# Substitutions in a nanobody against a peptidase A2 domain protein

The target is a peptidase A2 domain-containing protein from Candidatus Hakubella thermalkaliphila: MIRFPYLRIGNDSYPVIPIRLYGPDGNVLTRALLDSGARISLFQADLAQAIGVDVESGEPIYLEGIGGRILGYTHTLTYEINGHTFIGRIAFSRELLISFNLPGRHGFFENFAVVFDESRQEIRLLTE

The starting binder is a 115-residue nanobody: QVQLQESGGGLVQPGGSLRLSCAASGSTDDIEFMGWYRQPPGKQREWVATIFDSGKETYADSVKGRFAISRDNAKNTVYLQMNDLKPEDTAVYYCNALVLFLISWGQGTQVTVSS

The predicted pose of the binder on its target:
């Protein structure tokens, strides 16, 4: 079982986890807001630059967001959460420049039962 | 919240140089990266350069060798040194930053490269 306290920003707390992405030119540590409504994990294209991923070489995908439809590009990457490694499809988008990273159901939530514990202000990731 | 303010834009002749600055204020702890984008007249905004907390620098192909991004952590300021400027570099230049999973943007500074 993996535990993350919510991230405090001002008077609010958010279910944010650290995640490390791996690519041909190394890795980058970032944070992502957990949202069970996201179908695929979606990350800022700027992060792909840090790890040597050519964003547009991936398979294009249209993603529905708060501001409408955005274009992303999917890549299969290794990522790491709390020392555990996974392989999954991650979309990068240059059009996500006004929003935050969102791990999605495909490639992330498929590997965990996720508990949002508001009373303890923590996220728990349950593994088998 | 992080607020970003660009400065240093202006009019320059082809082959000239400019240095853009972007000062970050507010909650500036845990900045993961800062970078520059630009929007040429009548075109979509395009990525220019990014500097990460690790010190790693990345550049778009169109500016490699001419532009240099740097960061002064004591001032929470990122710079874009633009050399050998070309008319195609004419754009509004925007600074961005990723802080605690949130993207912040500046209001932009105009760079015009013209004879």
């Amino acid at each position: 079982m993996i535990r993350f306290p919510y991230l405090r920003i001002g008077n609010d707390s958010y279910p944010v986890i650290p995640i490390r992405l791996y690519g041909p030119d190394g890795n980058v540590l970032t944070r992502a807001l957990l949202d069970s409504g996201a179908r695929i994990s979606l990350f800022q294209a700027d992060l792909a630059q840090a790890i040597g991923v050519d964003v547009e070489s991936g398979e294009p995908i249209y993603l529905e967001g708060i501001g409408g439809r955005i274009l992303g590009y999917t890549h299969t990457l290794t990522y790491e959460i709390n020392g555990h490694t996974f392989i999954g499809r991650i979309a990068f988008s240059r059009e996500l420049l006004i929003s935050f990273n969102l791990p999605g159901r495909h490639g992330f939530f498929e590997n965990f039962a996720v508990v949002f514990d508001e009373s303890r202000q923590e996220i728990r990731l349950l593994t088998e | 919240q992080v607020q970003l303010q660009e400065s240093g834009g202006g009019l320059v002749q082809p082959g000239g140089s400019l240095r853009l600055s972007c000062a970050a204020s507010g909650s500036t702890d845990d900045i993961e990266f800062m970078g520059w984008y630009r929007q040429p007249p009548g075109k979509q905004r395009e990525w220019v350069a990014t500097i990460f907390d690790s010190g790693k620098e990345t550049y778009a192909d169109s500016v490699k060798g001419r532009f240099a991004i740097s960061r002064d952590n004591a001032k929470n300021t990122v710079y874009l040194q633009m050399n050998d400027l070309k008319p195609e570099d004419t754009a509004v230049y925007y600074c961005n930053a990723l802080v605690l999973f949130l993207i912040s943007w500046g209001q932009g500074t105009q760079v015009t490269v013209s004879s």

The site includes a target helix carrying D46, L47, Q49 and A50, which binder F33, Y37, W47, F52, K56 and T58 surround. Binder F101, in CDR3, lies against a largely hydrophobic patch including target L7, I9, Y14 and V16, while binder E32 hydrogen-bonds to target T30. Numbering is sequential along each chain and follows no antibody scheme.

All structures and outcomes here are computed, not measured, and real binding may differ. Each trial is compared with the parent, the best design so far.

## Trial 1: F52K+I103V

Under F52K+I103V, predicted binding is far worse, and the parent stays. Binder F52 rests against target D46, L47 and A50, and binder I103 against target Q44 and L97. The variant cannot be placed reliably. Exchanging a ring for a charge and shortening the isoleucine could each cost packing.

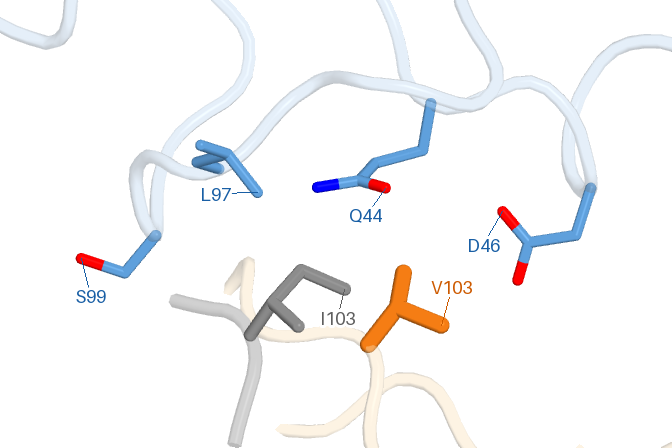
I103V near target Q44, D46, L97 and S99, with the old side chain gray, the new one orange and target residues blue. In every panel, a dashed line is a polar contact in that particular model; the text follows the consensus of the predictions, so the two can differ.

## Trial 2: F52Y+L100Y

Per the model, F52Y+L100Y probably enhances recognition, and both are carried forward. Binder Y52 gives up packing against target D46 and L47 but still touches A50, and it hydrogen-bonds to the backbone of D46 and A50. Binder Y100 meets target L7 as leucine does, and binder D30 gains a salt bridge to target R31. The hydroxyl of Y52 plausibly helps, although neither substitution is tested alone.

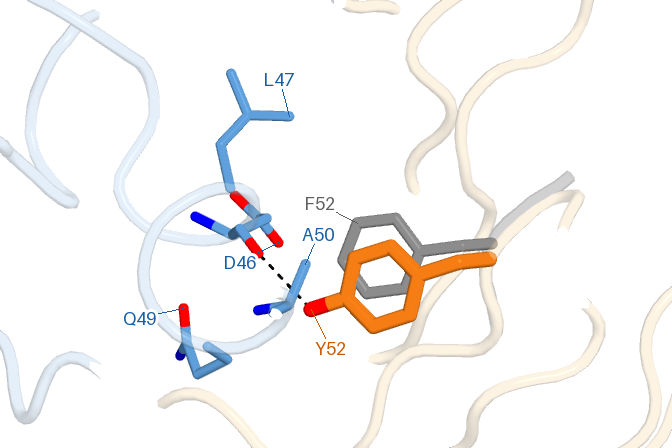
F52Y beside target D46, L47, Q49 and A50.

## Trial 3: Y52L+Y100L

Bottom line on Y52L+Y100L: poorer predicted binding, so the tyrosines stay. Binder L52 touches target V28 and A50, but its side chain cannot hydrogen-bond. Binder L100 reaches target I9 as well as L7, and binder D30 and E32 add contacts with target R31. These gains apparently fail to make up for the tyrosines.

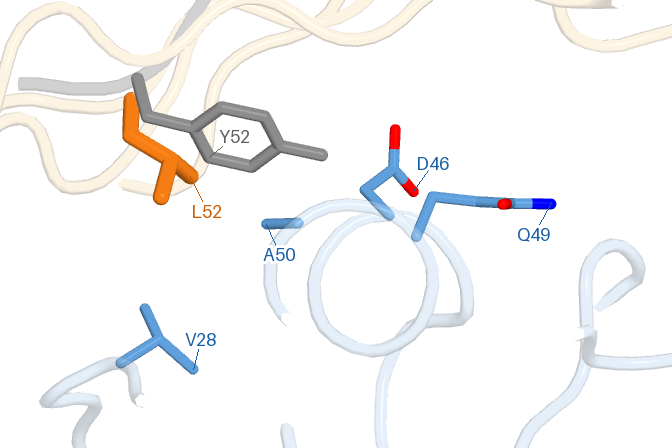
Y52L beside target V28, D46, Q49 and A50.

## Trial 4: L98K

The L98K variant shows improved predicted binding and becomes the parent. Binder L98, in CDR3, only grazes target T30, L47 and N101. Lysine hydrogen-bonds to target T30, N101 and the R31 backbone, and binder E32 also gains a bond to that backbone. This lone substitution earns the credit, probably because a long hydrogen-bond donor satisfies polar groups that leucine cannot.

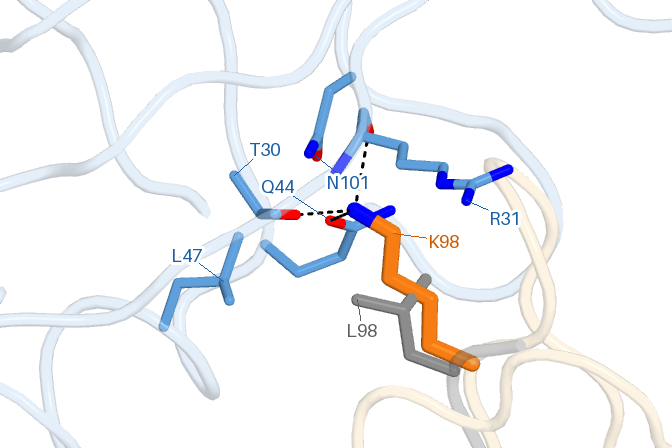
L98K among target T30, R31, Q44, L47 and N101.

## Trial 5: S54T+I103L

Under S54T+I103L, computed binding is better, and both are kept. Neither serine nor threonine at binder position 54 makes lasting contact with the target. Binder L103 lies against target Q44, as I103 does, while binder L102 loses its packing against target F100. The contacts do not explain the gain.

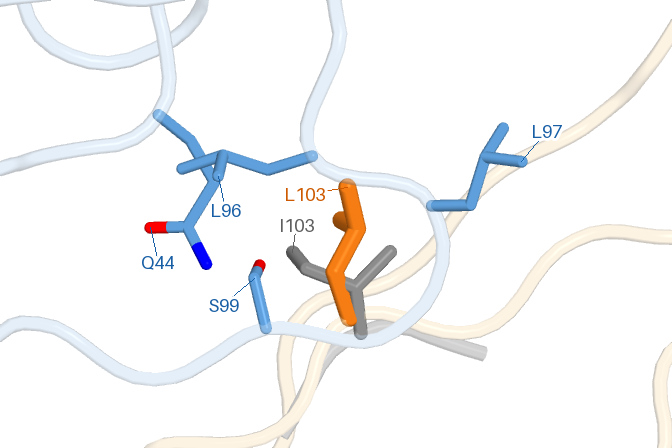
I103L near target Q44, L96, L97 and S99.

## Trial 6: T58L+Y100F

Per the model, T58L+Y100F greatly impairs recognition, and the parent stays. Binder position 58 still meets target Q49, and binder position 100 still meets target L7 and I9. Elsewhere, binder Y37 loses packing against target D46, and binder K56 loses its bond to the target D25 backbone. Bulkier leucine may displace this face of the binder, though a role for the missing tyrosine hydroxyl cannot be excluded.

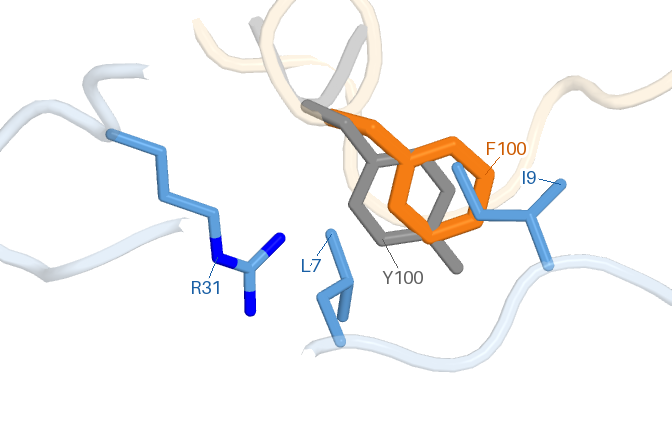
Y100F beside target L7, I9 and R31.

## Trial 7: D53S+E57I

Bottom line on D53S+E57I: predicted binding is about the same, and neither is kept. These CDR2 positions have no stable contact with the target before or after, which may be why removing their negative charges matters little.

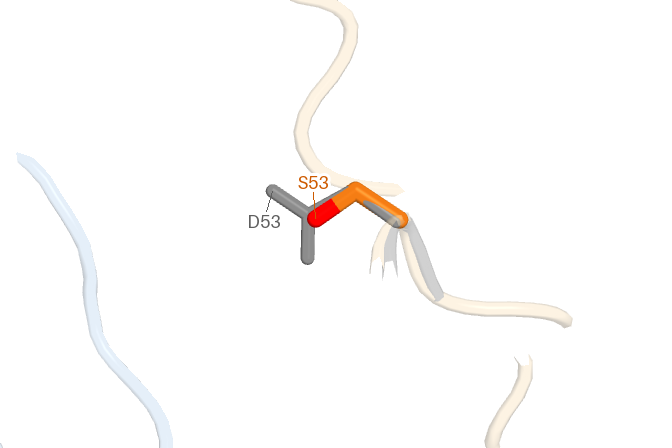
D53S, with no target residue close enough to draw.

## Trial 8: T58L+Y100K

The T58L+Y100K variant shows greatly reduced predicted binding and is dropped. In the parent, T58 touches target Q49, and Y100 covers target L7 and I9. No dependable complex emerges for the variant. A charge probably suits that hydrophobic patch poorly, but T58L also appears in the large loss of trial 6.

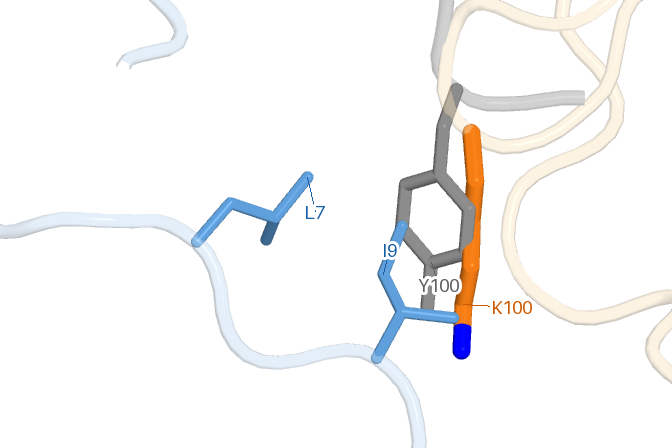
Y100K laid onto the parent's pose, beside target L7 and I9.

## Trial 9: Y52L+Y100L

Under Y52L+Y100L, now made in the updated parent, modelled binding is again worse, and the tyrosines stay. Binder L100 preserves the contacts with target L7 and I9. Binder L52 touches target V28 and A50 but forfeits the bonds to the helix backbone. The repeat suggests that those bonds are worth more than extra hydrophobic contact.

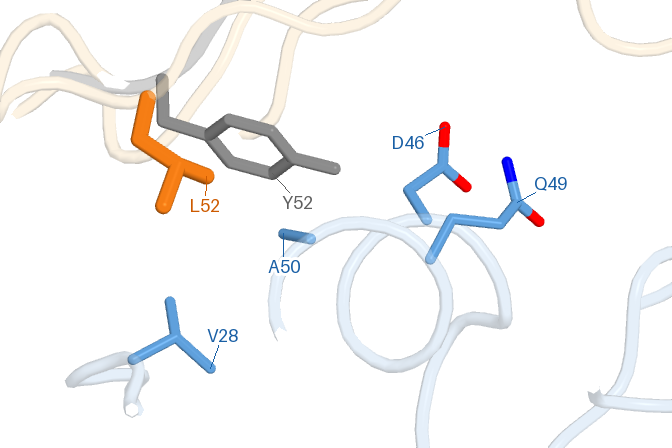
Y52L near target V28, D46, Q49 and A50.

## Trial 10: T58D+L102V

Per the model, T58D+L102V severely impairs recognition, and neither is kept. Where binder T58 sits against target Q49, aspartate only brushes Q49 and A50, and binder K56 again loses its bond to the target D25 backbone. Binder position 102 trades a faint contact with target S99 for packing against target F100. The lost contacts make position 58 the likelier cause.

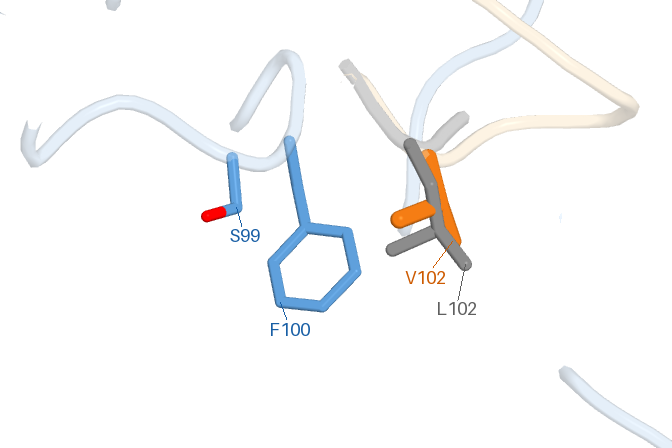
L102V beside target S99 and F100.

## Trial 11: E32N+Y52N

Bottom line on E32N+Y52N: much poorer predicted binding, so the parent stays. Binder E32 bonds to target T30 and the R31 backbone, and binder Y52 to the target helix. The variant's placement is uncertain. Asparagine can hydrogen-bond, but it may be too short to reach these partners.

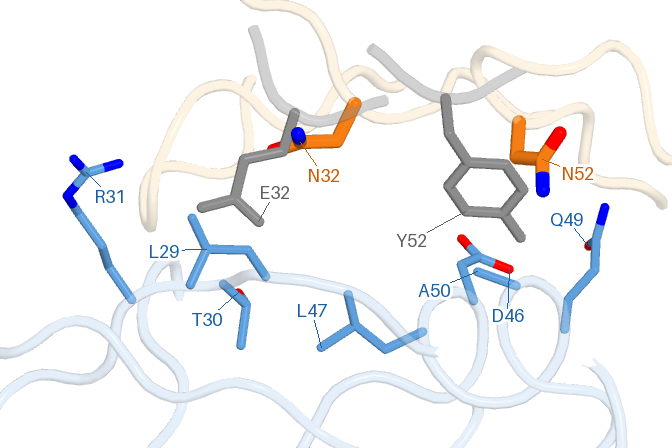
E32N+Y52N near target T30, R31, D46 and A50.

## Trial 12: F33G

The F33G variant shows sharply reduced predicted binding and is dropped. Binder F33, in CDR1, presses against target D46 and L47. Glycine removes that side chain, and the model finds no convincing complex. Since nothing else is substituted, the ring probably anchors the helix, though added backbone flexibility could also hurt.

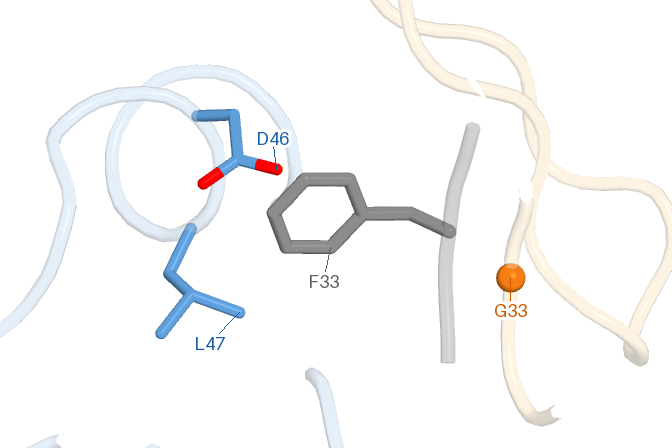
F33G beside target D46 and L47.

## Trial 13: T58P+Y100H

Under T58P+Y100H, expected binding is far worse, and the parent stays. Binder P58 still touches target Q49, while binder H100 keeps target I9 but loses L7. Binder K98 gains a bond to target Q44, and binder L102 gains contact with target F100, without rescuing the design. Proline may distort the backbone, and histidine may cover the hydrophobic patch less well.

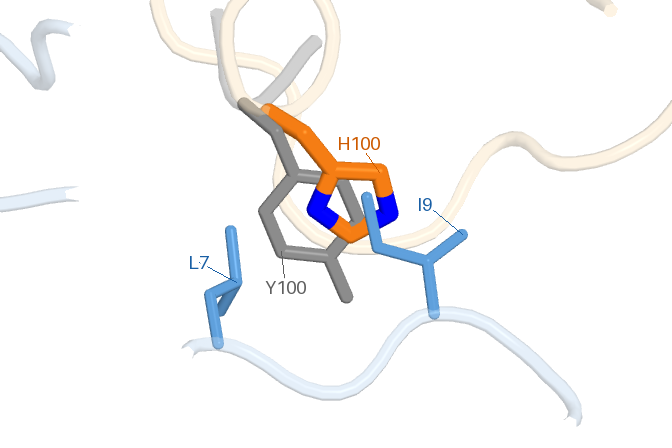
Y100H beside target L7 and I9.

## Trial 14: F33W+N96G

Per the model, F33W+N96G strongly impairs recognition, and both are discarded. Binder F33 lies against target D46 and L47, and binder N96 hydrogen-bonds to that same D46. The variant has no reliable placement. Tryptophan may crowd the helix, and glycine cannot supply a side-chain bond, so either could be responsible.

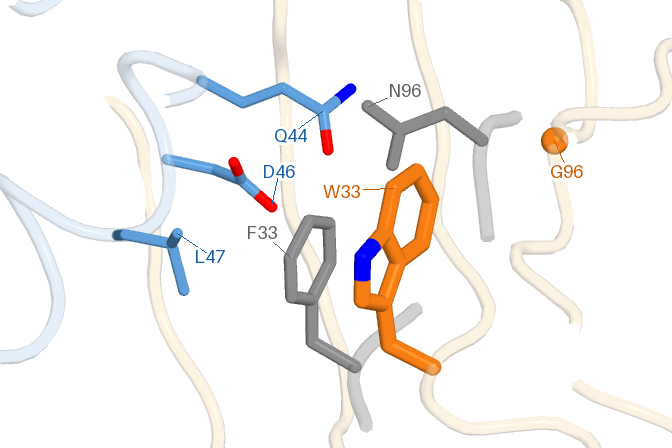
F33W+N96G near target Q44, D46 and L47.

## Trial 15: D30W+F33Y

Bottom line on D30W+F33Y: poorer predicted binding, so the parent stays. Binder W30 replaces the salt bridge to target R31 with packing against target L7 and R31. Binder Y33 keeps the ring's contacts and adds hydrogen bonds to target Q44 and D46. Binder R45, Y52 and K98 also gain contacts with target L96, D46 and Q44, respectively. The lost charge pair, or the cost of burying a hydroxyl, may outweigh these additions.

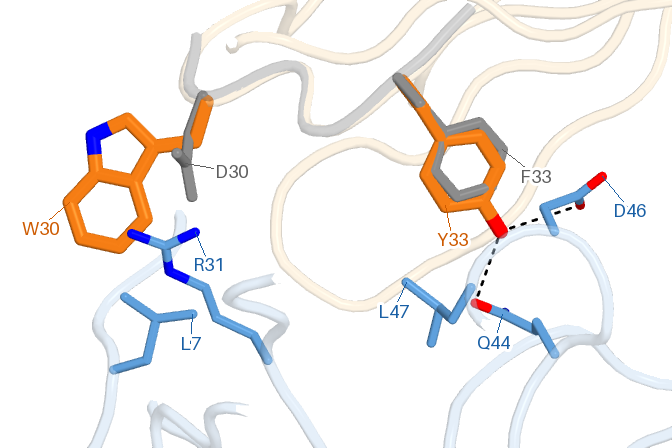
D30W+F33Y near target L7, R31, Q44, D46 and L47.

## Trial 16: Y52A+K56W

The Y52A+K56W variant shows far weaker predicted binding and is dropped. Binder Y52 bonds to the target helix, while binder K56 bonds to the backbone of target D25 and A50 and forms a salt bridge with D25. The variant's contacts cannot be read with confidence, but alanine lacks the hydroxyl and tryptophan the charge, which probably undermines this network.

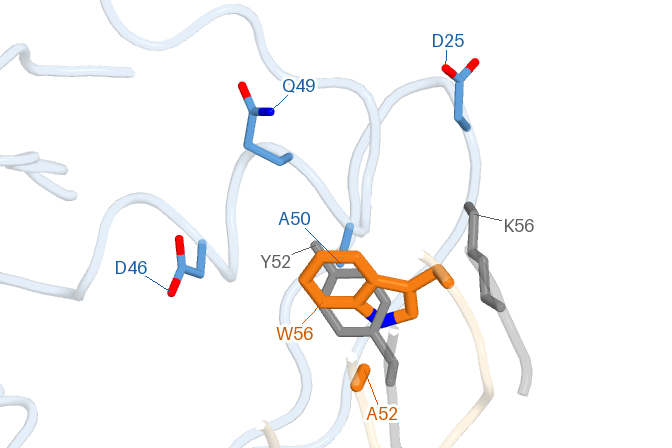
Y52A+K56W near target D25, D46, Q49 and A50.

## The design with F52Y+S54T+L98K+L100Y+I103L

The best design comes from trial 5 and includes the substitutions of trials 2 and 4. Its interface is confidently modelled, and its predicted binding is far better than that of the starting nanobody.

Its sequence is: QVQLQESGGGLVQPGGSLRLSCAASGSTDDIEFMGWYRQPPGKQREWVATIYDTGKETYADSVKGRFAISRDNAKNTVYLQMNDLKPEDTAVYYCNAKVYFLLSWGQGTQVTVSS

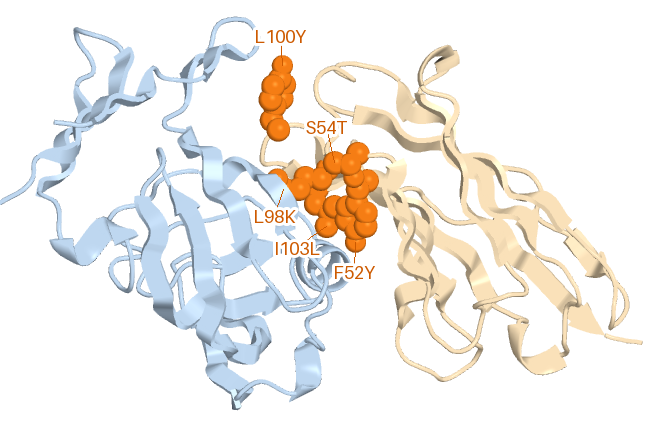
The whole final complex, with the target pale blue, the binder pale orange and side chains that differ from the start as orange spheres.

## What this target wants from a binder

At the target helix, the predictions favor phenylalanine at binder position 33, tyrosine at 52 to reach the backbone, lysine at 56 to pair with target D25, and threonine at 58 against target Q49. Binder Y37 and N96 supply hydrogen bonds to target D46.

Near target T30 and R31, they favor polar partners: acidic residues at binder positions 30 and 32, and lysine at 98, the only gain traced to a single substitution. On the hydrophobic patch, the preferred design has aromatic binder Y100 and F101, while binder L103 and W105 meet target Q44 and L97, respectively. Binder Y37, F101 and W105 are never varied, so their roles rest on contacts alone.

The predictions disfavor removing the ring of binder F33. With less certainty, because the substitutions come in pairs, they also disfavor leucine, aspartate or proline at 58, nonaromatic residues at 52, and tryptophan in place of the charges at 30 and 56.